Computed redesign of a 63-residue minibinder against an Alphaproteobacteria integrase

The target was an integrase from Alphaproteobacteria, and the sequence used may be a single domain of it.
Target sequence: MIEIISDLPVSSLRQRMIDEMNMRRFARKTQIDYIRHVERFAYYLGRPPDTATPEDLRQFQIDQRDAGVGLPTMNSIVSALRFFFTRTLDRPDLSRRLYWTCNGCIIASLQSSVRLR
Starting binder sequence: ERRSKDEAFDRIIMARRASLPPSRREKFRRAIIRAGQRLEKIPDPDDDSLRRIERLLDRKLAQ

Structure prediction before any mutation:
């Protein structure tokens, strides 16, 4: 079975992320959750996750909000993606484009402004 | 072995992505998020549960 996120050497990216988490002594449950979050992001994107752009990240968080993803889950996903971009891809610029979610935060404010029109 | 949930999600997503017109791609992205969340709430999905998730995805794509 070919994984959708494997246009690049996906076993290499997955293994690099696992190695980074192992060096930092992440719990196995956390590692499983982080890998799943990156895989689900890649399915959402339809492209390998290392090809993500700042606009992709913005839209992903808007779509999570609109799909009714709970705040703790959204922030857990932010943690996983920020770790992936910073430590595995060496792209801290992308990590800075992921916003933490709270009541009435940036993603909700953008949708509210459009709706108020 | 891969978890049966991961295999089921792969099949559901790949079947719909392959025939999806470009105009539906944004709805599909949101529907993927909903489908994934629903599947995670089912510890051992049976065929009926998977069909309900497929119908959810198809309904969202039709809206």
């Amino acid at each position: 079975m070919i994984e959708i996120i494997s246009d690049l050497p996906v076993s290499s990216l997955r293994q690099r992320m696992i190695d980074e988490m192992n060096m930092r002594r992440f719990a196995r449950k956390t590692q499983i959750d982080y890998i799943r979050h990156v895989e689900r992001f890649a399915y959402y994107l339809g492209r390998p996750p290392d090809t993500a752009t700042p606009e992709d990240l913005r839209q992903f968080q808007i779509d999570q909000r609109d799909a009714g993803v709970g705040l703790p889950t959204m922030n857990s996903i932010v943690s996983a993606l920020r770790f992936f971009f910073t430590r595995t891809l060496d792209r801290p610029d992308l990590s800075r484009r992921l916003y933490w979610t709270c009541n009435g935060c940036i993603i909700a404010s953008l949708q509210s402004s459009v709706r108020l029109r | 072995e891969r978890r049966s949930k991961d295999e089921a999600f792969d099949r559901i997503i790949m079947a719909r992505r392959a025939s999806l017109p470009p105009s539906r791609r944004e709805k599909f992205r949101r529907a993927i998020i909903r489908a994934g969340q629903r599947l995670e709430k089912i510890p051992d999905p049976d065929d009926d549960s998977l069909r309900r998730i497929e119908r959810l995805l198809d309904r969202k794509l039709a809206q």
Both the complexes and the binding outcomes reported here were predicted by computer modeling, and none was measured.

The first mutation was D10->N, in helix 1 of the binder. The starting binder could not be placed on the target with confidence, so no contacts could be assigned to D10. According to the structural model, D10->N greatly increased binding to the target, and the mutant became the running best. It now had a confident pose, in which N10 packed against Y43 of the target. A likely reason is that a neutral amide rests against an aromatic ring more easily than a charged carboxylate, which holds water tightly.

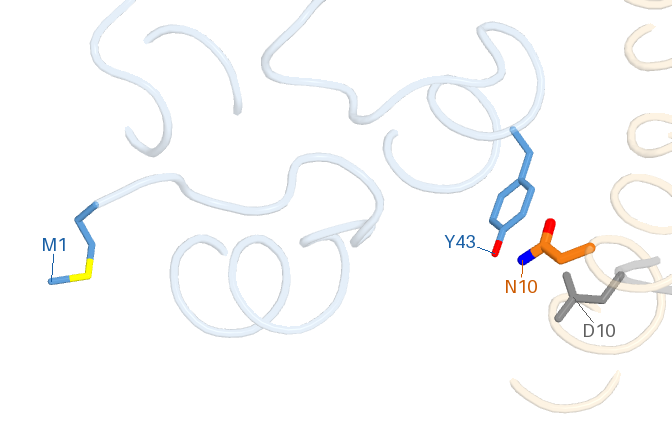
Close-up of D10->N in the binder, with the old side chain in gray, the new one in orange and target residues M1 and Y43 in blue. The close-ups each come from a single predicted structure, whose polar contacts are dashed; the text goes by what most predictions agree on, which may be fewer bonds.

The next mutant carried D6->N, one helical turn before N10. In the running best, D6 lay against target R36 and formed a salt bridge with target R40, although it also sat near the like-charged E39 of the target. Binding-wise, the D6->N variant was predicted to be severely impaired, and D6 was kept. The confident pose was lost. Asparagine is close to aspartate in size but has no charge, so the loss probably reflects the missing attraction to the target's arginines.

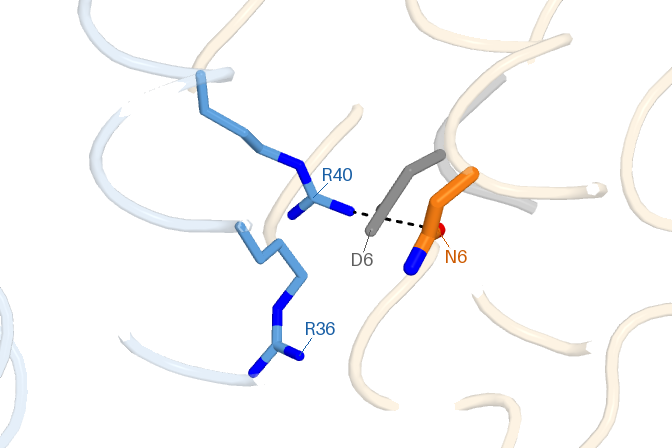
Close-up of D6->N in the binder, with target residues R36 and R40.

Three mutations in helix 2 were then made together: R29->K, I33->V and R34->Q. R29 had packed on Y44 and L45 of the target, hydrogen-bonded to their backbone and paired with D56, while lying near the like-charged R47. I33 had packed on Y44, F60, D63, Q64 and A67, and R34 on A67. R29->K, I33->V and R34->Q, binder against the target: a predicted improvement on the running best, and the triple mutant was carried forward. K29 still packed on Y44, V33 kept all its neighbors except A67, and Q34 stayed on A67. Elsewhere, N10 gained a hydrogen bond to target R40, while binder E40 lost its salt bridge with that residue. The contacts do not explain the gain, and it cannot be assigned to any one of the three mutations.

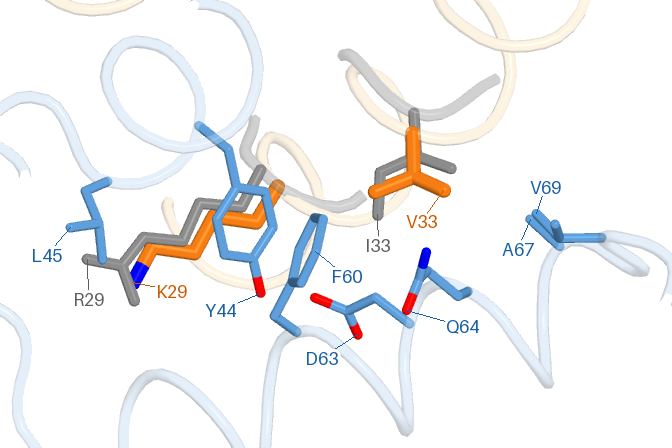
Close-up of I33->V and R29->K in the binder, with target residues Y44, L45, F60, D63, Q64, A67 and V69.

Another triple mutant combined R2->A and R17->A in helix 1 with E40->K in helix 2. R2 had sat near the like-charged R36 of the target. R17 had packed on target G46, its side chain hydrogen-bonding to the backbone of Y43 and Y44, and E40 had formed a salt bridge with target R36. Regarding the target, this variant was predicted to be a much worse binder than the running best, and it was dropped. No confident pose remained. Placing a positive lysine where an acid had faced R36 is a plausible cause, but the loss of R17's contacts could equally have contributed.

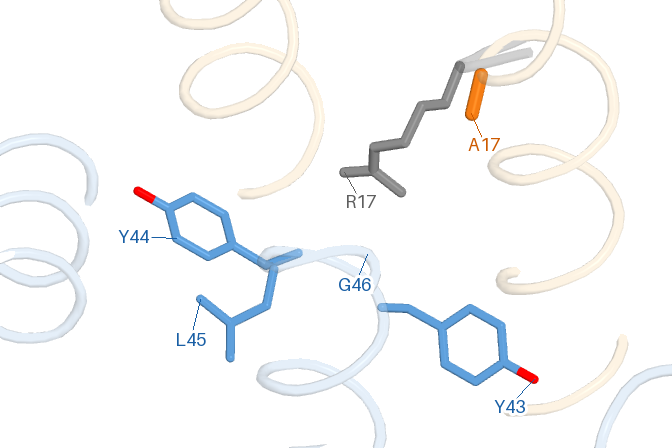
Close-up of R17->A in the binder, with the variant laid onto the earlier design's pose and target residues Y43, Y44, L45 and G46 shown.

Position 40 was next mutated alone, as E40->R, again replacing the acid that paired with target R36. E40->R yielded a binder that, compared to the running best, was predicted to grip the target far less firmly, so E40 remained. The confident pose disappeared here as well. With no other mutation present, the result points to charge: an arginine at this position would probably be repelled by R36 and the nearby R40 of the target.

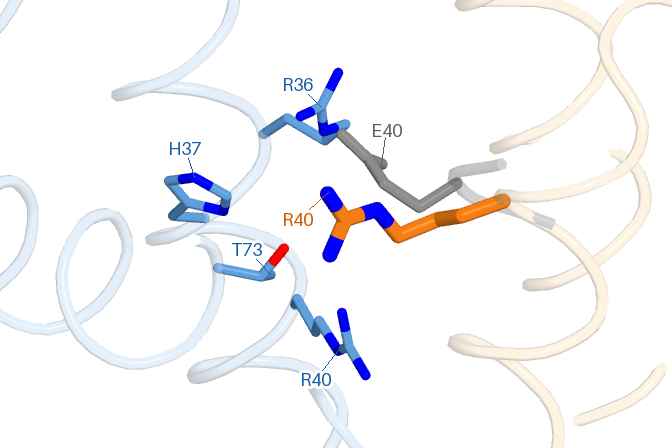
Close-up of E40->R in the binder, with target residues R36, H37, R40 and T73.

Q37->K changed a residue near the end of helix 2 that had packed on V69, in a loop of the target. Following Q37->K, predicted binding to the target was enhanced, and the mutant became the running best. K37 still packed on V69 and now also touched G68, while its side chain hydrogen-bonded to the backbone of A67 and G68. Q34 no longer packed on A67. The longer side chain of lysine probably allowed it to reach more of the loop.

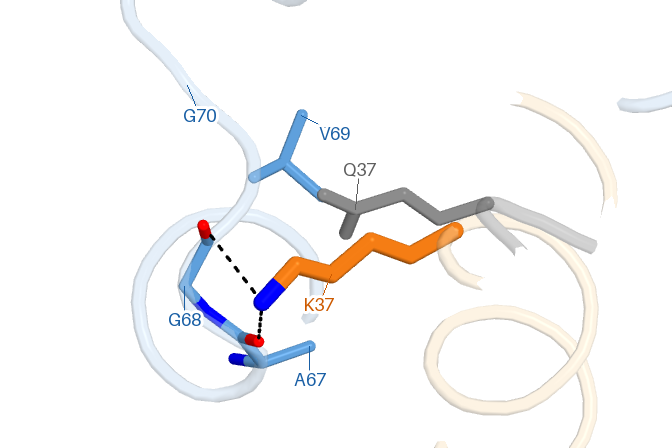
Close-up of Q37->K in the binder, with target residues A67, G68, V69 and G70.

The following mutant joined R3->L and D6->E in helix 1 with K37->M in helix 2. R3 had sat near the like-charged R14 of the target, D6 had packed on R36 and bridged to R40, and K37 had held the A67-V69 loop as just described. According to the structural model, the three mutations together sharply decreased binding to the target, and they were discarded. Yet many contacts survived: E6 formed salt bridges with both R36 and R40, and M37 packed on A67, G68 and V69. L3 made no steady contact. The remaining contacts do not account for so large a loss, and the three mutations cannot be separated.

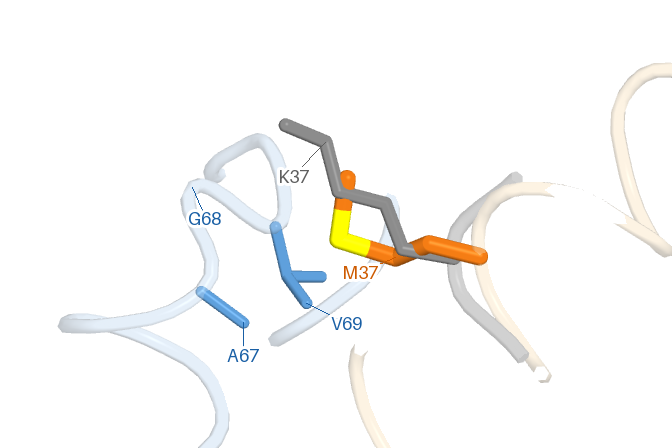
Close-up of K37->M in the binder, with target residues A67, G68 and V69.

E40->D tested a shorter acid at the position that paired with target R36. Binding-wise, the E40->D variant was predicted to be essentially unchanged, and E40 was retained in the running best. D40 bridged to target R40 instead of R36, and binder R30 came to rest on target D63. Either acid seems able to find a positive partner here, which would fit the even result.

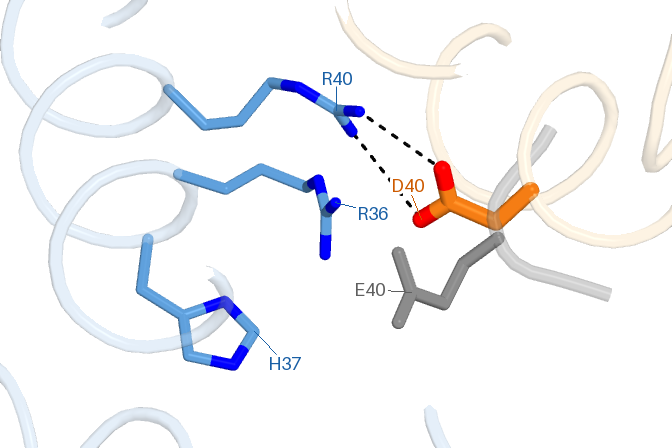
Close-up of E40->D in the binder, with target residues R36, H37 and R40.

R17->N, K29->A and R30->F were then introduced together. R17 had packed on target G46 and hydrogen-bonded through its side chain to the backbone of Y43 and Y44. K29 had packed on target Y44, close to the like-charged R47, and R30 had made only slight contact with D63. R17->N, K29->A and R30->F, binder against the target: a large predicted regression from the running best, which stayed as it was. The pose was no longer confident. Two long, charged side chains with clear contacts had been replaced by shorter, uncharged ones, which may have weakened the hold around Y43 and Y44, though the share of each mutation is unknown.

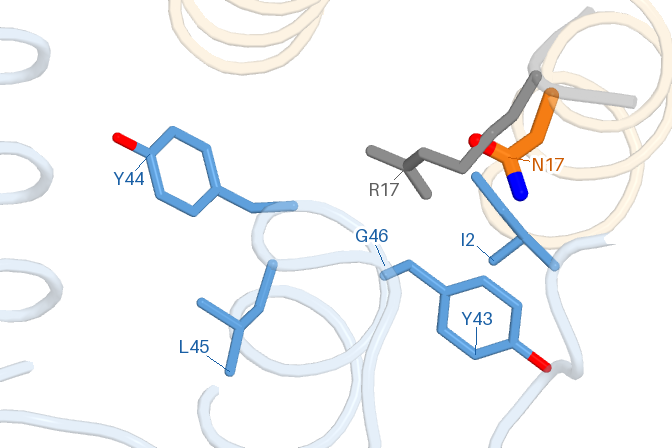
Close-up of R17->N in the binder, with the variant laid onto the earlier design's pose and target residues I2, Y43, Y44, L45 and G46 shown.

L56->K lay in helix 3, where L56 had no steady contact with the target. Regarding the target, the L56->K variant was predicted to be a far worse binder than the running best, and L56 was kept. The confident pose was lost, which the interface contacts cannot explain. One possibility is that the nonpolar leucine supports the binder's own fold, where a charged lysine would be poorly tolerated.

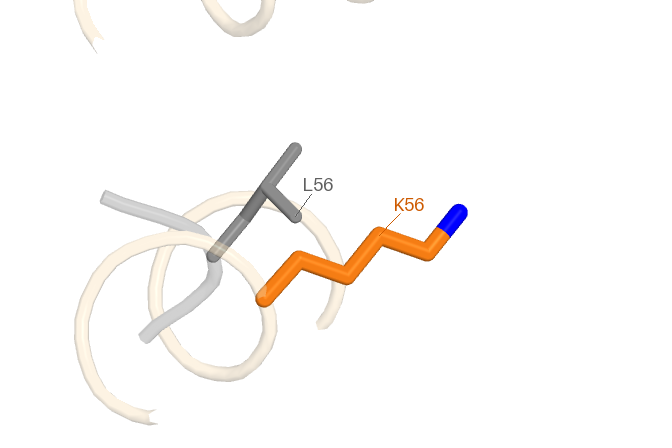
Close-up of L56->K in the binder, where no target residue is close enough to be drawn.

K5->A altered a helix 1 residue that also lacked any steady target contact. K5->A yielded a binder that was predicted to grip the target about as firmly as the running best, and the mutation was not carried forward at this point. A5 made no steady contact either, while binder E40 gained a salt bridge with target R40. A side chain that does not touch the target can plausibly be trimmed at little cost.

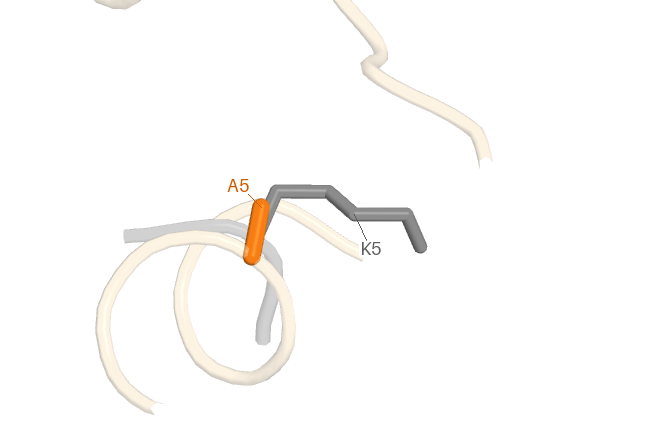
Close-up of K5->A in the binder, where no target residue is close enough to be drawn.

K5->A returned in a mutant that also carried K37->N and E40->D. As before, K5 touched nothing steadily, K37 packed on G68 and V69 and hydrogen-bonded to the loop backbone, and E40 bridged to target R36. Following these three mutations, predicted binding to the target was enhanced, and all three entered the running best. N37 packed only on V69, but D40 now bridged to both R36 and R40. Elsewhere, binder R3 gained a salt bridge with target E39, N10 hydrogen-bonded to E39, and Q34 again packed on A67, while D6 lost its bridge to R40. The added pairing of opposite charges may have helped. K5->A and E40->D had each been neutral alone, so K37->N or the combination may matter most, but K37->N was not tested by itself.

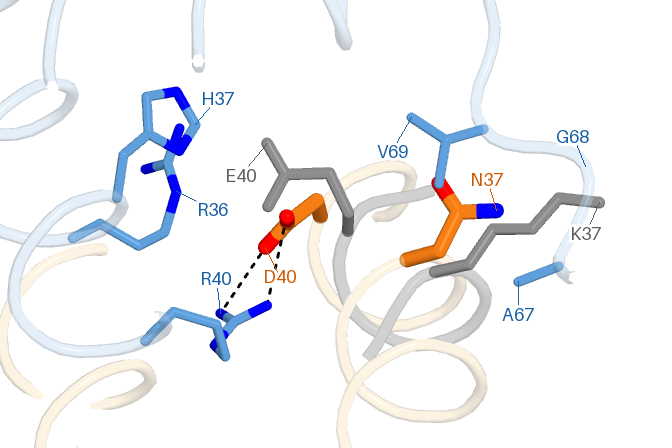
Close-up of K37->N and E40->D in the binder, with target residues R36, H37, R40, A67, G68 and V69.

K29->W replaced the helix 2 lysine that packed on target Y44 near R47. According to the structural model, K29->W greatly decreased binding to the target, and K29 stayed. No confident pose was found. Tryptophan could in principle stack on a tyrosine, but it is bulky and rigid beside a slim, flexible lysine, and may not have fitted.

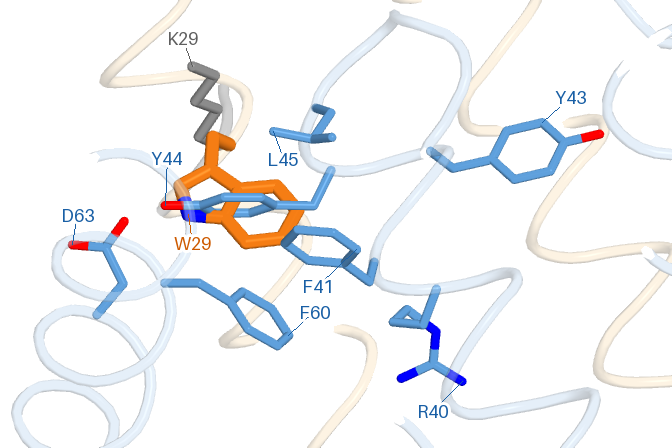
Close-up of K29->W in the binder, with the variant laid onto the earlier design's pose and target residues R40, F41, Y43, Y44, L45, F60 and D63 shown.

The same lysine was changed to glycine in a mutant with R3->K, N10->V and K29->G. R3 had bridged to target E39 while sitting near R14, N10 had hydrogen-bonded to E39 and packed on Y43, and K29 had packed on Y44. Binding-wise, this variant was predicted to be severely impaired, and the running best was unchanged. The confident pose was lost. Valine cannot form the side-chain hydrogen bond of N10, and glycine has no side chain to cover Y44, so either could have contributed.

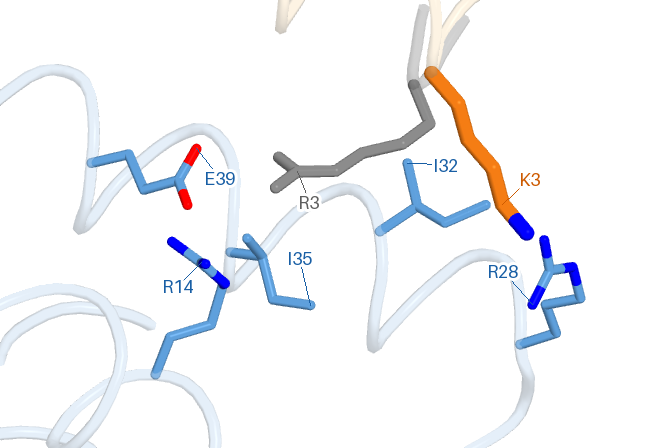
Close-up of R3->K in the binder, with the variant laid onto the earlier design's pose and target residues R14, R28, I32, I35 and E39 shown.

K29->V tested the position alone once more, again replacing the lysine that lay on target Y44. K29->V, binder against the target: a large predicted regression from the running best, and the mutation was rejected. The pose was again not confident. Valine is nonpolar but short, and probably could not cover Y44 as the long lysine chain did.

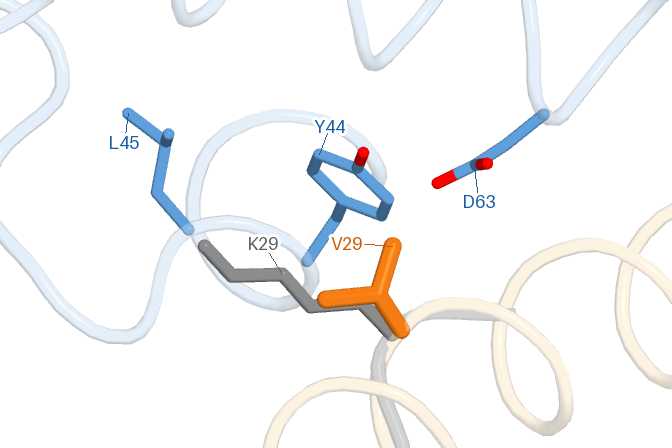
Close-up of K29->V in the binder, with the variant laid onto the earlier design's pose and target residues Y44, L45 and D63 shown.

The last mutant combined R2->M, K29->R and L39->E. R2 had sat near the like-charged R36 of the target, K29 had packed on Y44, and L39 had made only slight contact with R40. Regarding the target, the variant was predicted to be a much worse binder than the running best, and it was not adopted. It had no confident pose. The contacts do not show which mutation was responsible.

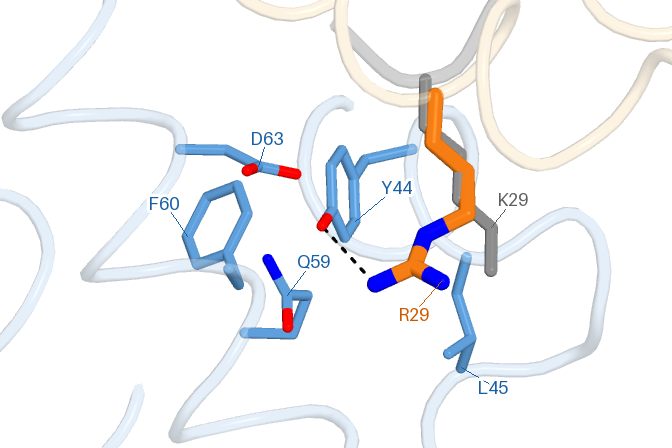
Close-up of K29->R in the binder, with target residues Y44, L45, Q59, F60 and D63.

The best design overall was therefore the mutant that had gained K5->A, K37->N and E40->D on top of the earlier accepted mutations. Its predicted binding was far stronger than that of the starting binder, and its modeled interface was confident.
Final binder sequence: ERRSADEAFNRIIMARRASLPPSRREKFKRAIVQAGNRLDKIPDPDDDSLRRIERLLDRKLAQ

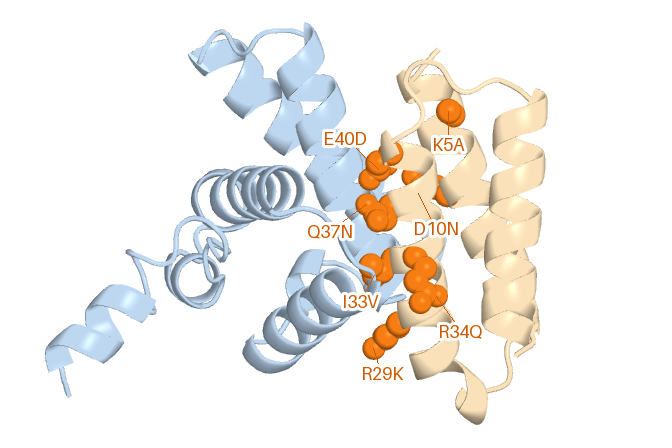
The whole final complex, with the target in pale blue, the binder in pale orange and the side chains that differ from the start as orange spheres.

Taken together, the predictions favor a binder that presents acids to the target's R36 and R40. Position 6 should stay aspartate, since removing its charge alone was very costly; glutamate there was tried only in a losing combination. Position 40 accepted either acid, but arginine alone was strongly disfavored. Position 10 favored asparagine over aspartate, beside Y43 and E39, and valine failed there only in company.

Against Y44, position 29 favored a long, positively charged side chain. Tryptophan and valine each failed alone. Arginine was present in an early running best, but a later return to it failed alongside two other mutations, so its standing is unclear. V33 supplied a modest nonpolar contact with Y44 and F60, and the unaltered F9, I13, M14 and I32 added nonpolar contacts with R40, Y43 and Y44. R17 held the backbone near Y43 and is best kept, although it was replaced only in groups.

Near the A67-V69 loop, position 37 favored polar side chains: lysine improved on glutamine, and asparagine arrived with a further gain, while methionine appeared only in a losing group. Away from the interface, position 5 tolerated alanine, but L56 should remain leucine. The main things to avoid are positive charge facing R36 and R40, loss of the acid at position 6, and the assumption that a residue without target contacts is free to change.